The starting design was a nanobody set against an RNA polymerase sigma-70 region 2 domain-containing protein from the FCB group of bacteria.

Target: MDTVSRGVLLNLELHDAQLVSAVLAGDRSAYDVLRRRYKNLVYGVALSLIEGFDDAESAAQESFVQAYLTLDRLENPDRFGAWVNGICCNISRM

Starting nanobody: QVKLEESGGGLVQAGRSLRLSCAASEHFDNFNLIGWFRQAPGKERESVAVIQIRGDSTSYADSVKGRFTISRDNAKKTLYLQMNSLKPEDTAVYYCAAFSRSSRGEFSWGQGTQVTVSS

A model of the two together, with the target as the first chain:
């Protein structure tokens, strides 16, 4: 299992575009990597617009849900981070 | 390439106080948010206290409300965290961070300062 564990750690360093392609092909675990990679950035967007840490965290979670449900609309897969931040801005201003 | 430098950490007994400082290389008006975050061993980093620069509003984690106070001196480009009534569960590395929603939407992080609260 050490070899499989090391393979998983190397996969965690995949570029955004590779992860987006994997998610679109049905690999849900690739989306967990994208969420971990960007959770602090998306939370920062929410924190900058919403008072209250619980409300900001809820907005960040919703942003990742919306991004997942609409992932096929992302035109440049290398821009996932900027794209989900935009979703978060829209949600946080509601 | 914002530079943030924390200071003021150390070992302190429960019930006592510490004041953390963070020197920034840029004016705070360049950011949307600046604040303090912390990470205890084996835990995820969490928000402690933040200032939304526009409007100058502050938010605190429930676990620190009434004990910690965030403040800033714009002229000195310095952010502060006054930590009173410290508890062992406040033990963590404390990070100063600044966030800008500009085209990249990025946090800039300091190197962190260790705070250890003994009982």
């Amino acid at each position: 299992m050490d070899t499989v564990s090391r393979g998983v750690l190397l996969n965690l360093e995949l570029h955004d575009a590779q992860l987006v392609s994997a998610v679109l092909a049905g690999d849900r675990s690739a989306y967990d990597v994208l969420r971990r990679r960007y959770k602090n950035l998306v939370y920062g967007v929410a924190l900058s617009l919403i008072e209250g840490f619980d409300d900001a965290e809820s907005a960040a979670q919703e942003s990742f849900v919306q991004a997942y449900l609409t992932l096929d609309r992302l035109e440049n897969p290398d821009r996932f981070g900027a794209w989900v931040n935009g979703i978060c801005c829209n949600i946080s201003r509601m | 390439q914002v530079k943030l430098e924390e200071s003021g950490g150390g070992l302190v007994q429960a019930g006592r106080s510490l004041r953390l400082s963070c020197a920034a290389s840029e004016h705070f008006d360049n950011f949307n948010l600046i604040g303090w975050f912390r990470q205890a061993p084996g835990k995820e980093r969490e928000s402690v206290a933040v200032i939304q620069i526009r409007g100058d509003s502050t938010s605190y984690a429930d676990s620190v409300k009434g004990r910690f106070t965030i403040s800033r001196d714009n002229a000195k480009k310095t952010l502060y965290l006054q930590m009173n009534s410290l508890k062992p569960e406040d033990t963590a590395v404390y990070y100063c961070a600044a966030f800008s929603r500009s085209s990249r939407g990025e946090f800039s992080w300091g190197q962190g300062t260790q705070v250890t609260v003994s009982s």

Residues are numbered sequentially along each chain, without an antibody numbering scheme. Every structure and binding outcome here was computed rather than measured.

The nanobody lay along a target helix that included Asn40 through Ser48, and over the loop beyond it. Its CDR1 residue Leu33 and CDR3 residues Phe99, Arg101 and Phe107 met the helix, while Gln52, Ser57 and Ser59 of CDR2 hydrogen-bonded around the loop. Framework residues joined CDR2 in surrounding the target's Phe53. This was the first working design, and each mutant was built on and compared with the working design of the moment.

## Mutant 1: S59D

The S59D mutant was predicted to engage the target less strongly than the working design. The binder's Ser59 had hydrogen-bonded to the backbone of target Gly52 and rested against Phe53. With aspartate, no reliable placement emerged. A carboxylate may have been a poor neighbor for that aromatic ring, and the serine stayed.

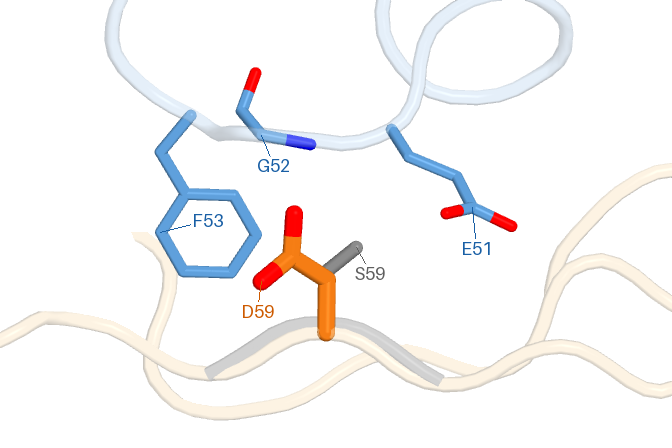
S59D laid onto the earlier design's pose near target Glu51, Gly52 and Phe53, with the old side chain gray, the new one orange and target residues blue. Only one of the repeated predictions is pictured each time, with dashes for its possible hydrogen bonds; the text counts only contacts that most of the models share.

## Mutant 2: F107T

F107T was expected to bind more weakly than the working design. The binder's Phe107 had covered target Asn40, Leu41 and Gly44, whereas the threonine mutant could not be positioned with confidence. Glycine leaves a helix surface open for a broad ring, and threonine was probably too small to cover it.

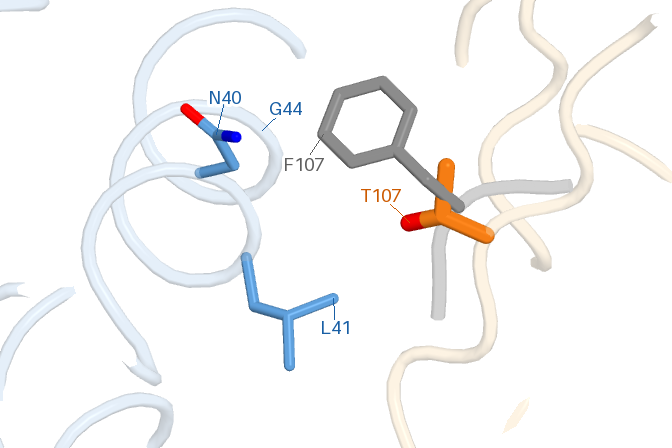
F107T laid onto the earlier design's pose, with target Asn40, Leu41 and Gly44.

## Mutant 3: Q52R+R101Q

Carrying Q52R+R101Q, the binder was predicted to attach more firmly. Arg52 kept the glutamine's hydrogen bonds to the backbone of target Leu47 and Ile50, and added packing against Glu51. Gln101 settled against target Val45, giving up the arginine's contacts with Ser48 and Leu49 but escaping the like charge of target Arg93. Elsewhere, the binder's Ser59 gained a bond to the Glu51 backbone, while Ser57 lost its bond to Glu51 and Glu44 its salt bridge to target Lys39.

Moving positive charge from a basic neighbor toward an acidic one plausibly helped, though neither mutation was tried alone. Both entered the working design.

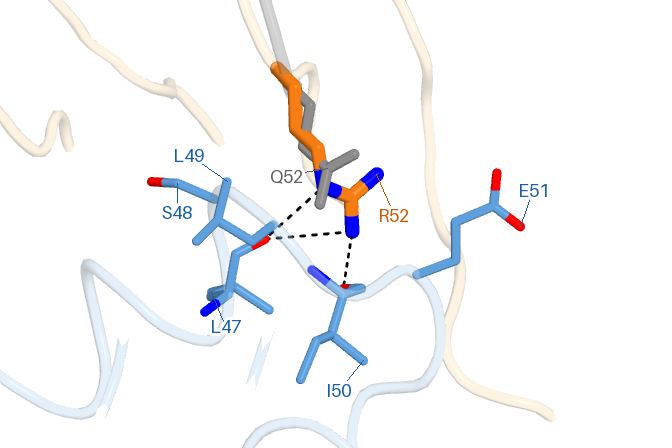
Q52R beside target residues Leu47 through Glu51.

## Mutant 4: L33F

L33F made the binder more potent in the predictions. Leu33 had by now touched only target Leu47, but phenylalanine spanned Gly44, Leu47 and Ser48. The broader nonpolar cover apparently outweighed the packing lost between binder Phe37 and target Leu47, and between binder Arg52 and target Ser48. Phe33 was carried forward.

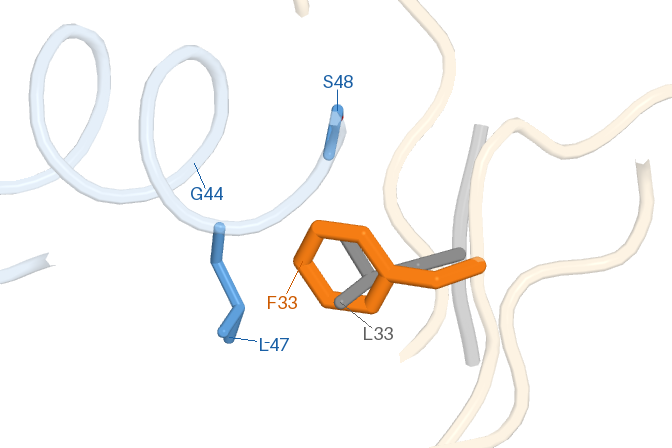
L33F with target Gly44, Leu47 and Ser48.

## Mutant 5: S59F

Modelled binding moved sharply downward after S59F. The new ring packed against target Glu51 and Phe53, but could not make the serine's hydrogen bond to the Glu51 backbone. The binder's Arg52 also lost a bond to that backbone, suggesting that the extra bulk disturbed the polar fit along the loop.

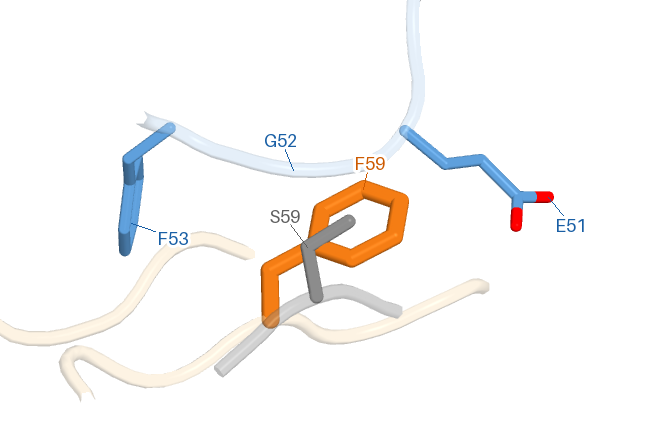
S59F with target Glu51, Gly52 and Phe53.

## Mutant 6: S59N

With S59N in place, the binder appeared in the model to fall far short of the working design. Asparagine still touched target Phe53, yet the bonds from binder positions 59 and 52 to the Glu51 backbone again disappeared. Polarity alone seemed insufficient without the serine's short reach and geometry.

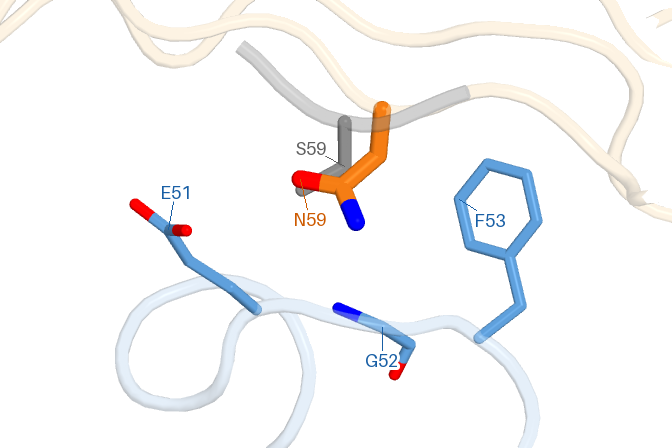
S59N beside the target's Glu51, Gly52 and Phe53.

## Mutant 7: F33H

The F33H mutant engaged the target much less strongly in the calculations. Phe33 had lain across target Gly44, Leu47 and Ser48, and with histidine the binder's position became uncertain. The smaller, polar ring was probably a poor substitute on a patch offering mostly nonpolar contact.

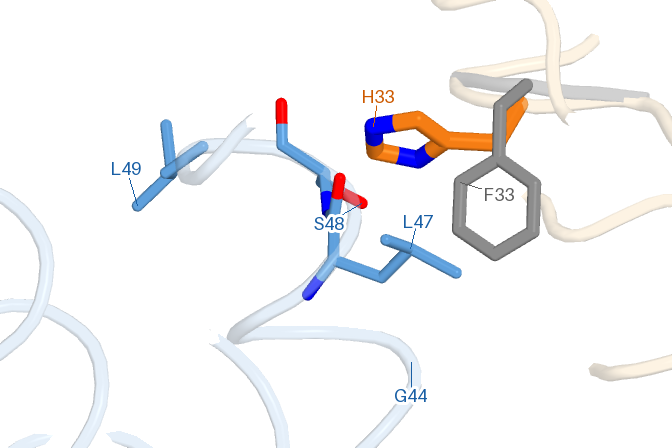
F33H laid onto the earlier design's pose, with target Gly44, Leu47, Ser48 and Leu49.

## Mutant 8: F99E

F99E was expected to show far weaker binding. The binder's Phe99 had pressed against target Gly44 and Val45, and glutamate left no dependable model of the complex. Neither target residue could compensate a buried charge, and losing the ring probably hurt in its own right.

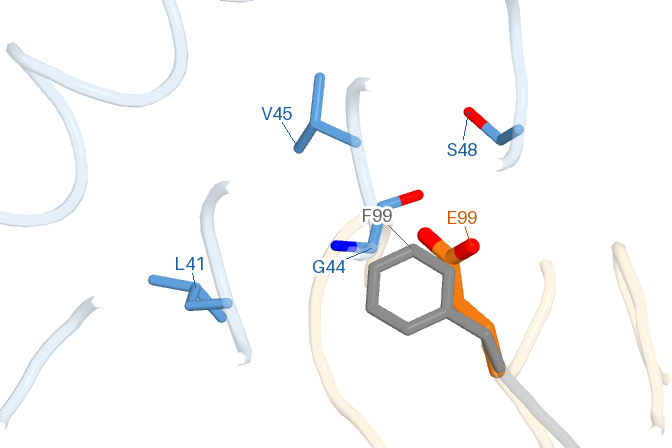
F99E with target Leu41, Gly44, Val45 and Ser48.

## Mutant 9: F99R+G105A

Carrying F99R+G105A, the binder was predicted to attach much less firmly. The mutations replaced the ring on target Gly44 and Val45 and a glycine that only grazed Leu41, and no trustworthy arrangement resulted. Losing Phe99 was the likelier cause, given the glutamate result, but the alanine's share could not be separated.

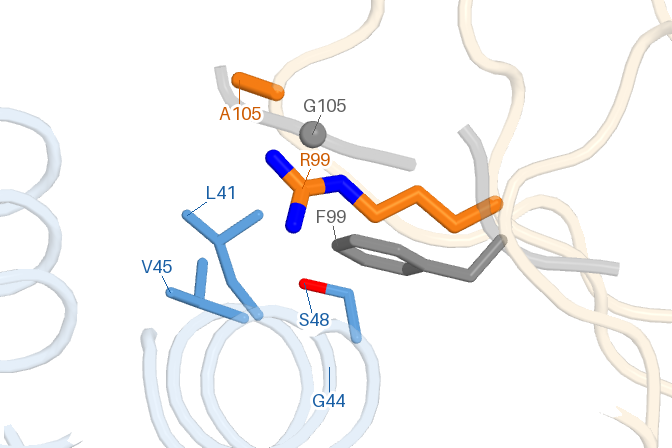
F99R+G105A with target Leu41, Gly44, Val45 and Ser48.

## Mutant 10: Q101L

Q101L left predicted potency about the same. Gln101 had only brushed target Val45 and Cys89 in this comparison. Leucine packed against Val45, and the binder's Arg104 gained a backbone hydrogen bond to target Asn85. These additions brought no clear benefit, so the working design kept its glutamine.

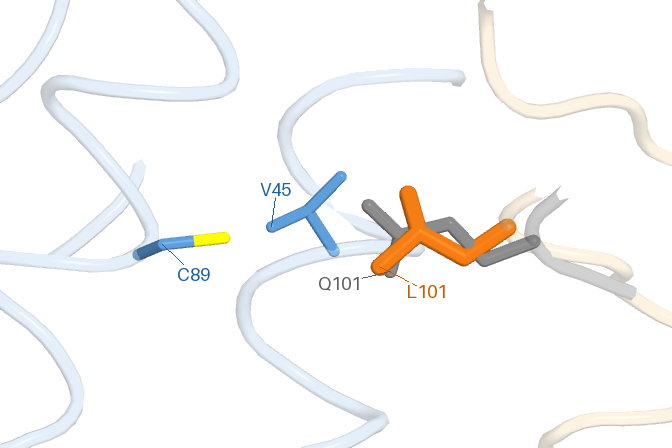
Q101L with target Val45 and Cys89.

## Mutant 11: E106G

According to the model, binding moved upward after E106G. This CDR3 position made only glancing contact with target Leu41 both before and after, so the contacts did not explain the gain. Removing a charge near the leucine or freeing the binder's backbone might have helped. Gly106 joined the working design.

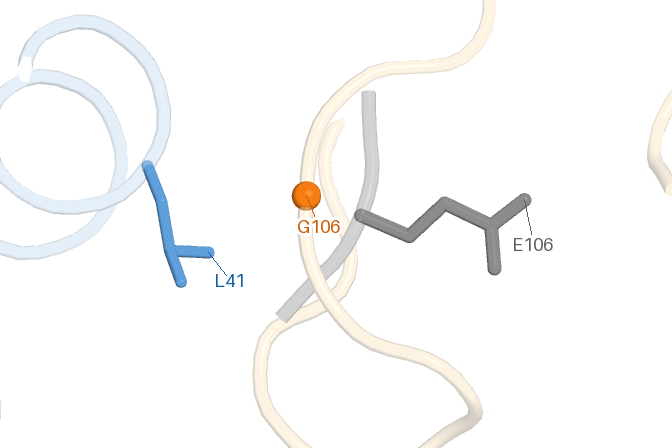
E106G beside target Leu41.

## Mutant 12: F33Y

With F33Y in place, the binder was predicted to underperform the working design by a wide margin. Tyrosine covered the same target residues as phenylalanine, Gly44, Leu47 and Ser48, so the contacts offered no explanation. Its hydroxyl may have lacked room or a partner. As with histidine, a more polar ring fared poorly here.

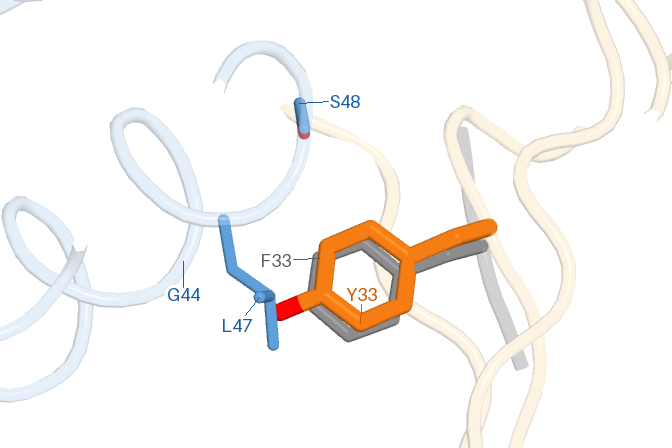
F33Y against target Gly44, Leu47 and Ser48.

## Mutant 13: F99P

The F99P mutant was computed to engage the target far less strongly. Phe99 had reached target Leu41, Gly44 and Val45, whereas proline made no lasting contact. The binder's Gln101 also lost its packing on Val45, and its Arg104 came near the like-charged target Arg37. Proline probably reshaped CDR3 as well as removing the ring.

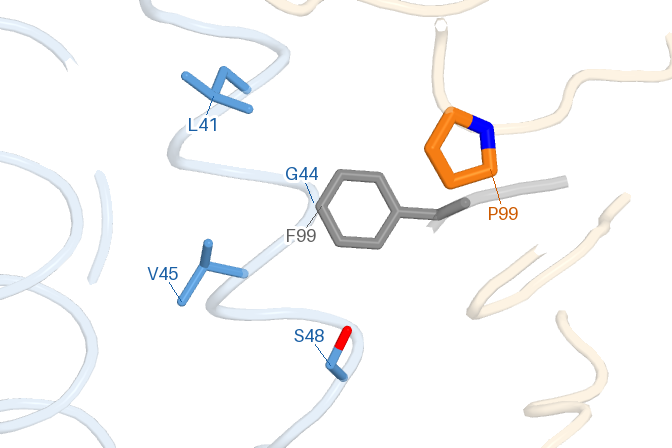
F99P with target Leu41, Gly44, Val45 and Ser48.

## Mutant 14: F107S

Much weaker binding was expected from F107S. The binder's Phe107 had rested on target Asn40 and Gly44, but serine kept no consistent hold on the target. Together with the threonine result, this suggested that a small hydroxyl side chain could not stand in for the ring's reach and surface.

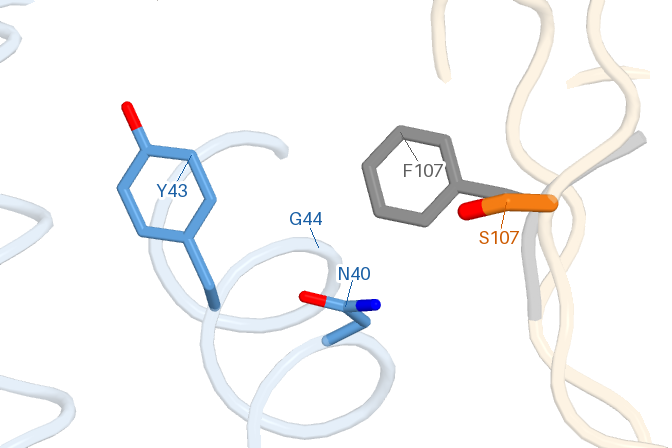
F107S with target Asn40, Tyr43 and Gly44.

## Mutant 15: R52Q+G106Y

Carrying R52Q+G106Y, the modelled binder attached far less firmly. Gln52 kept the bonds to the backbone of target Leu47 and Ile50, but lost the arginine's backbone bond and packing at Glu51. Tyr106 packed against target Leu41, which glycine had scarcely reached. The binder's Ser57 regained its bond to Glu51, while its Asp62 approached the like-charged target Asp54. Either mutation could have driven the decline, and neither was kept.

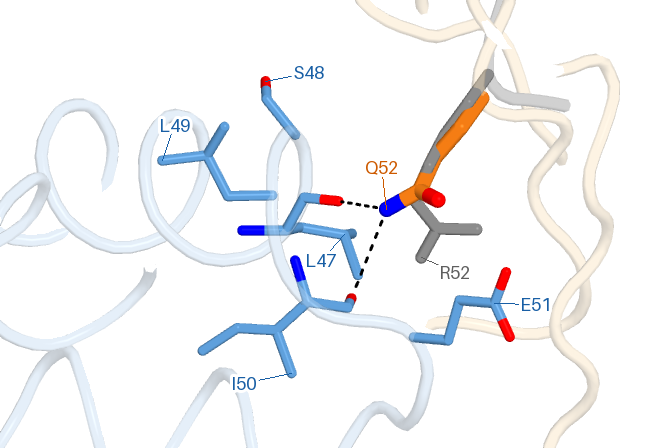
R52Q beside target residues Leu47 through Glu51.

## Mutant 16: S59Q

S59Q rendered the binder less potent in the predictions. Glutamine stayed against target Phe53 and hydrogen-bonded to the backbone of Gly52 instead of Glu51. Retaining a bond to the loop may explain why it cost less than asparagine or phenylalanine, but serine still seemed the better fit.

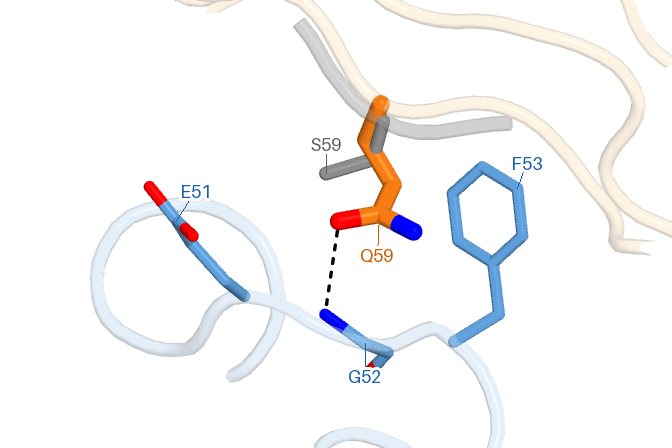
S59Q with target Glu51, Gly52 and Phe53.

## Mutant 17: F99V

Computed binding dropped steeply after F99V. The ring's contacts with target Leu41, Gly44 and Val45 gave way to a complex that could not be modelled with confidence. Valine is nonpolar and uncharged, so this position apparently needed the size or flat shape of phenylalanine as well.

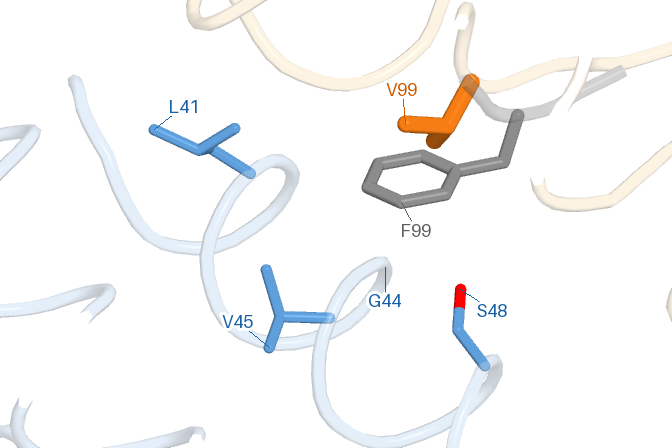
F99V with target Leu41, Gly44, Val45 and Ser48.

## Mutant 18: R52N

With R52N in place, the binder was predicted to trail the working design. Arg52 had bonded to the backbone of target Leu47, Ile50 and Glu51, while the shorter asparagine bonded only to that of Ser48. The binder's Asn32 gained packing on Ser48 and its Ser57 a bond to Glu51, without making up the difference. This lone mutation supported a role for arginine's long reach and multiple hydrogen-bond donors.

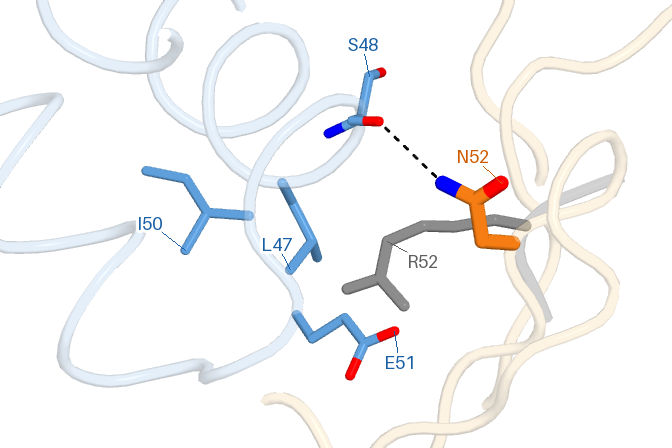
R52N with target Leu47, Ser48, Ile50 and Glu51.

## What the target wanted

The best design overall was mutant 11, which combined L33F+Q52R+R101Q+E106G. It was predicted to bind far better than the start, with a confidently modelled interface.

Final nanobody: QVKLEESGGGLVQAGRSLRLSCAASEHFDNFNFIGWFRQAPGKERESVAVIRIRGDSTSYADSVKGRFTISRDNAKKTLYLQMNSLKPEDTAVYYCAAFSQSSRGGFSWGQGTQVTVSS

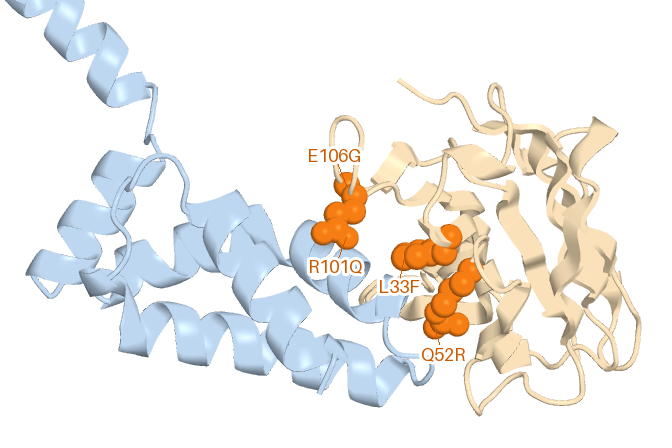
The whole final complex, with the target pale blue, the binder pale orange and side chains that differ from the start as orange spheres.

Along the target helix, the predictions favored phenylalanines at binder positions 33, 99 and 107, gathered around the target's Gly44. Smaller, charged or more polar replacements all fared worse, even tyrosine at 33.

At the target loop, they favored side chains that could hydrogen-bond to its backbone: a long arginine at binder position 52 and a compact serine at 59. The binder's Ser47, Val50 and Ala61 completed the pocket around target Phe53, with Ser47 also bonding to Tyr43, though none of these was varied.

At the edge, binder position 101 accepted glutamine or leucine about equally, and 106 did better with glycine than glutamate. The changes to avoid, according to the predictions, were shrinking those phenylalanines or making them polar, shortening Arg52, and putting anything larger in place of Ser59.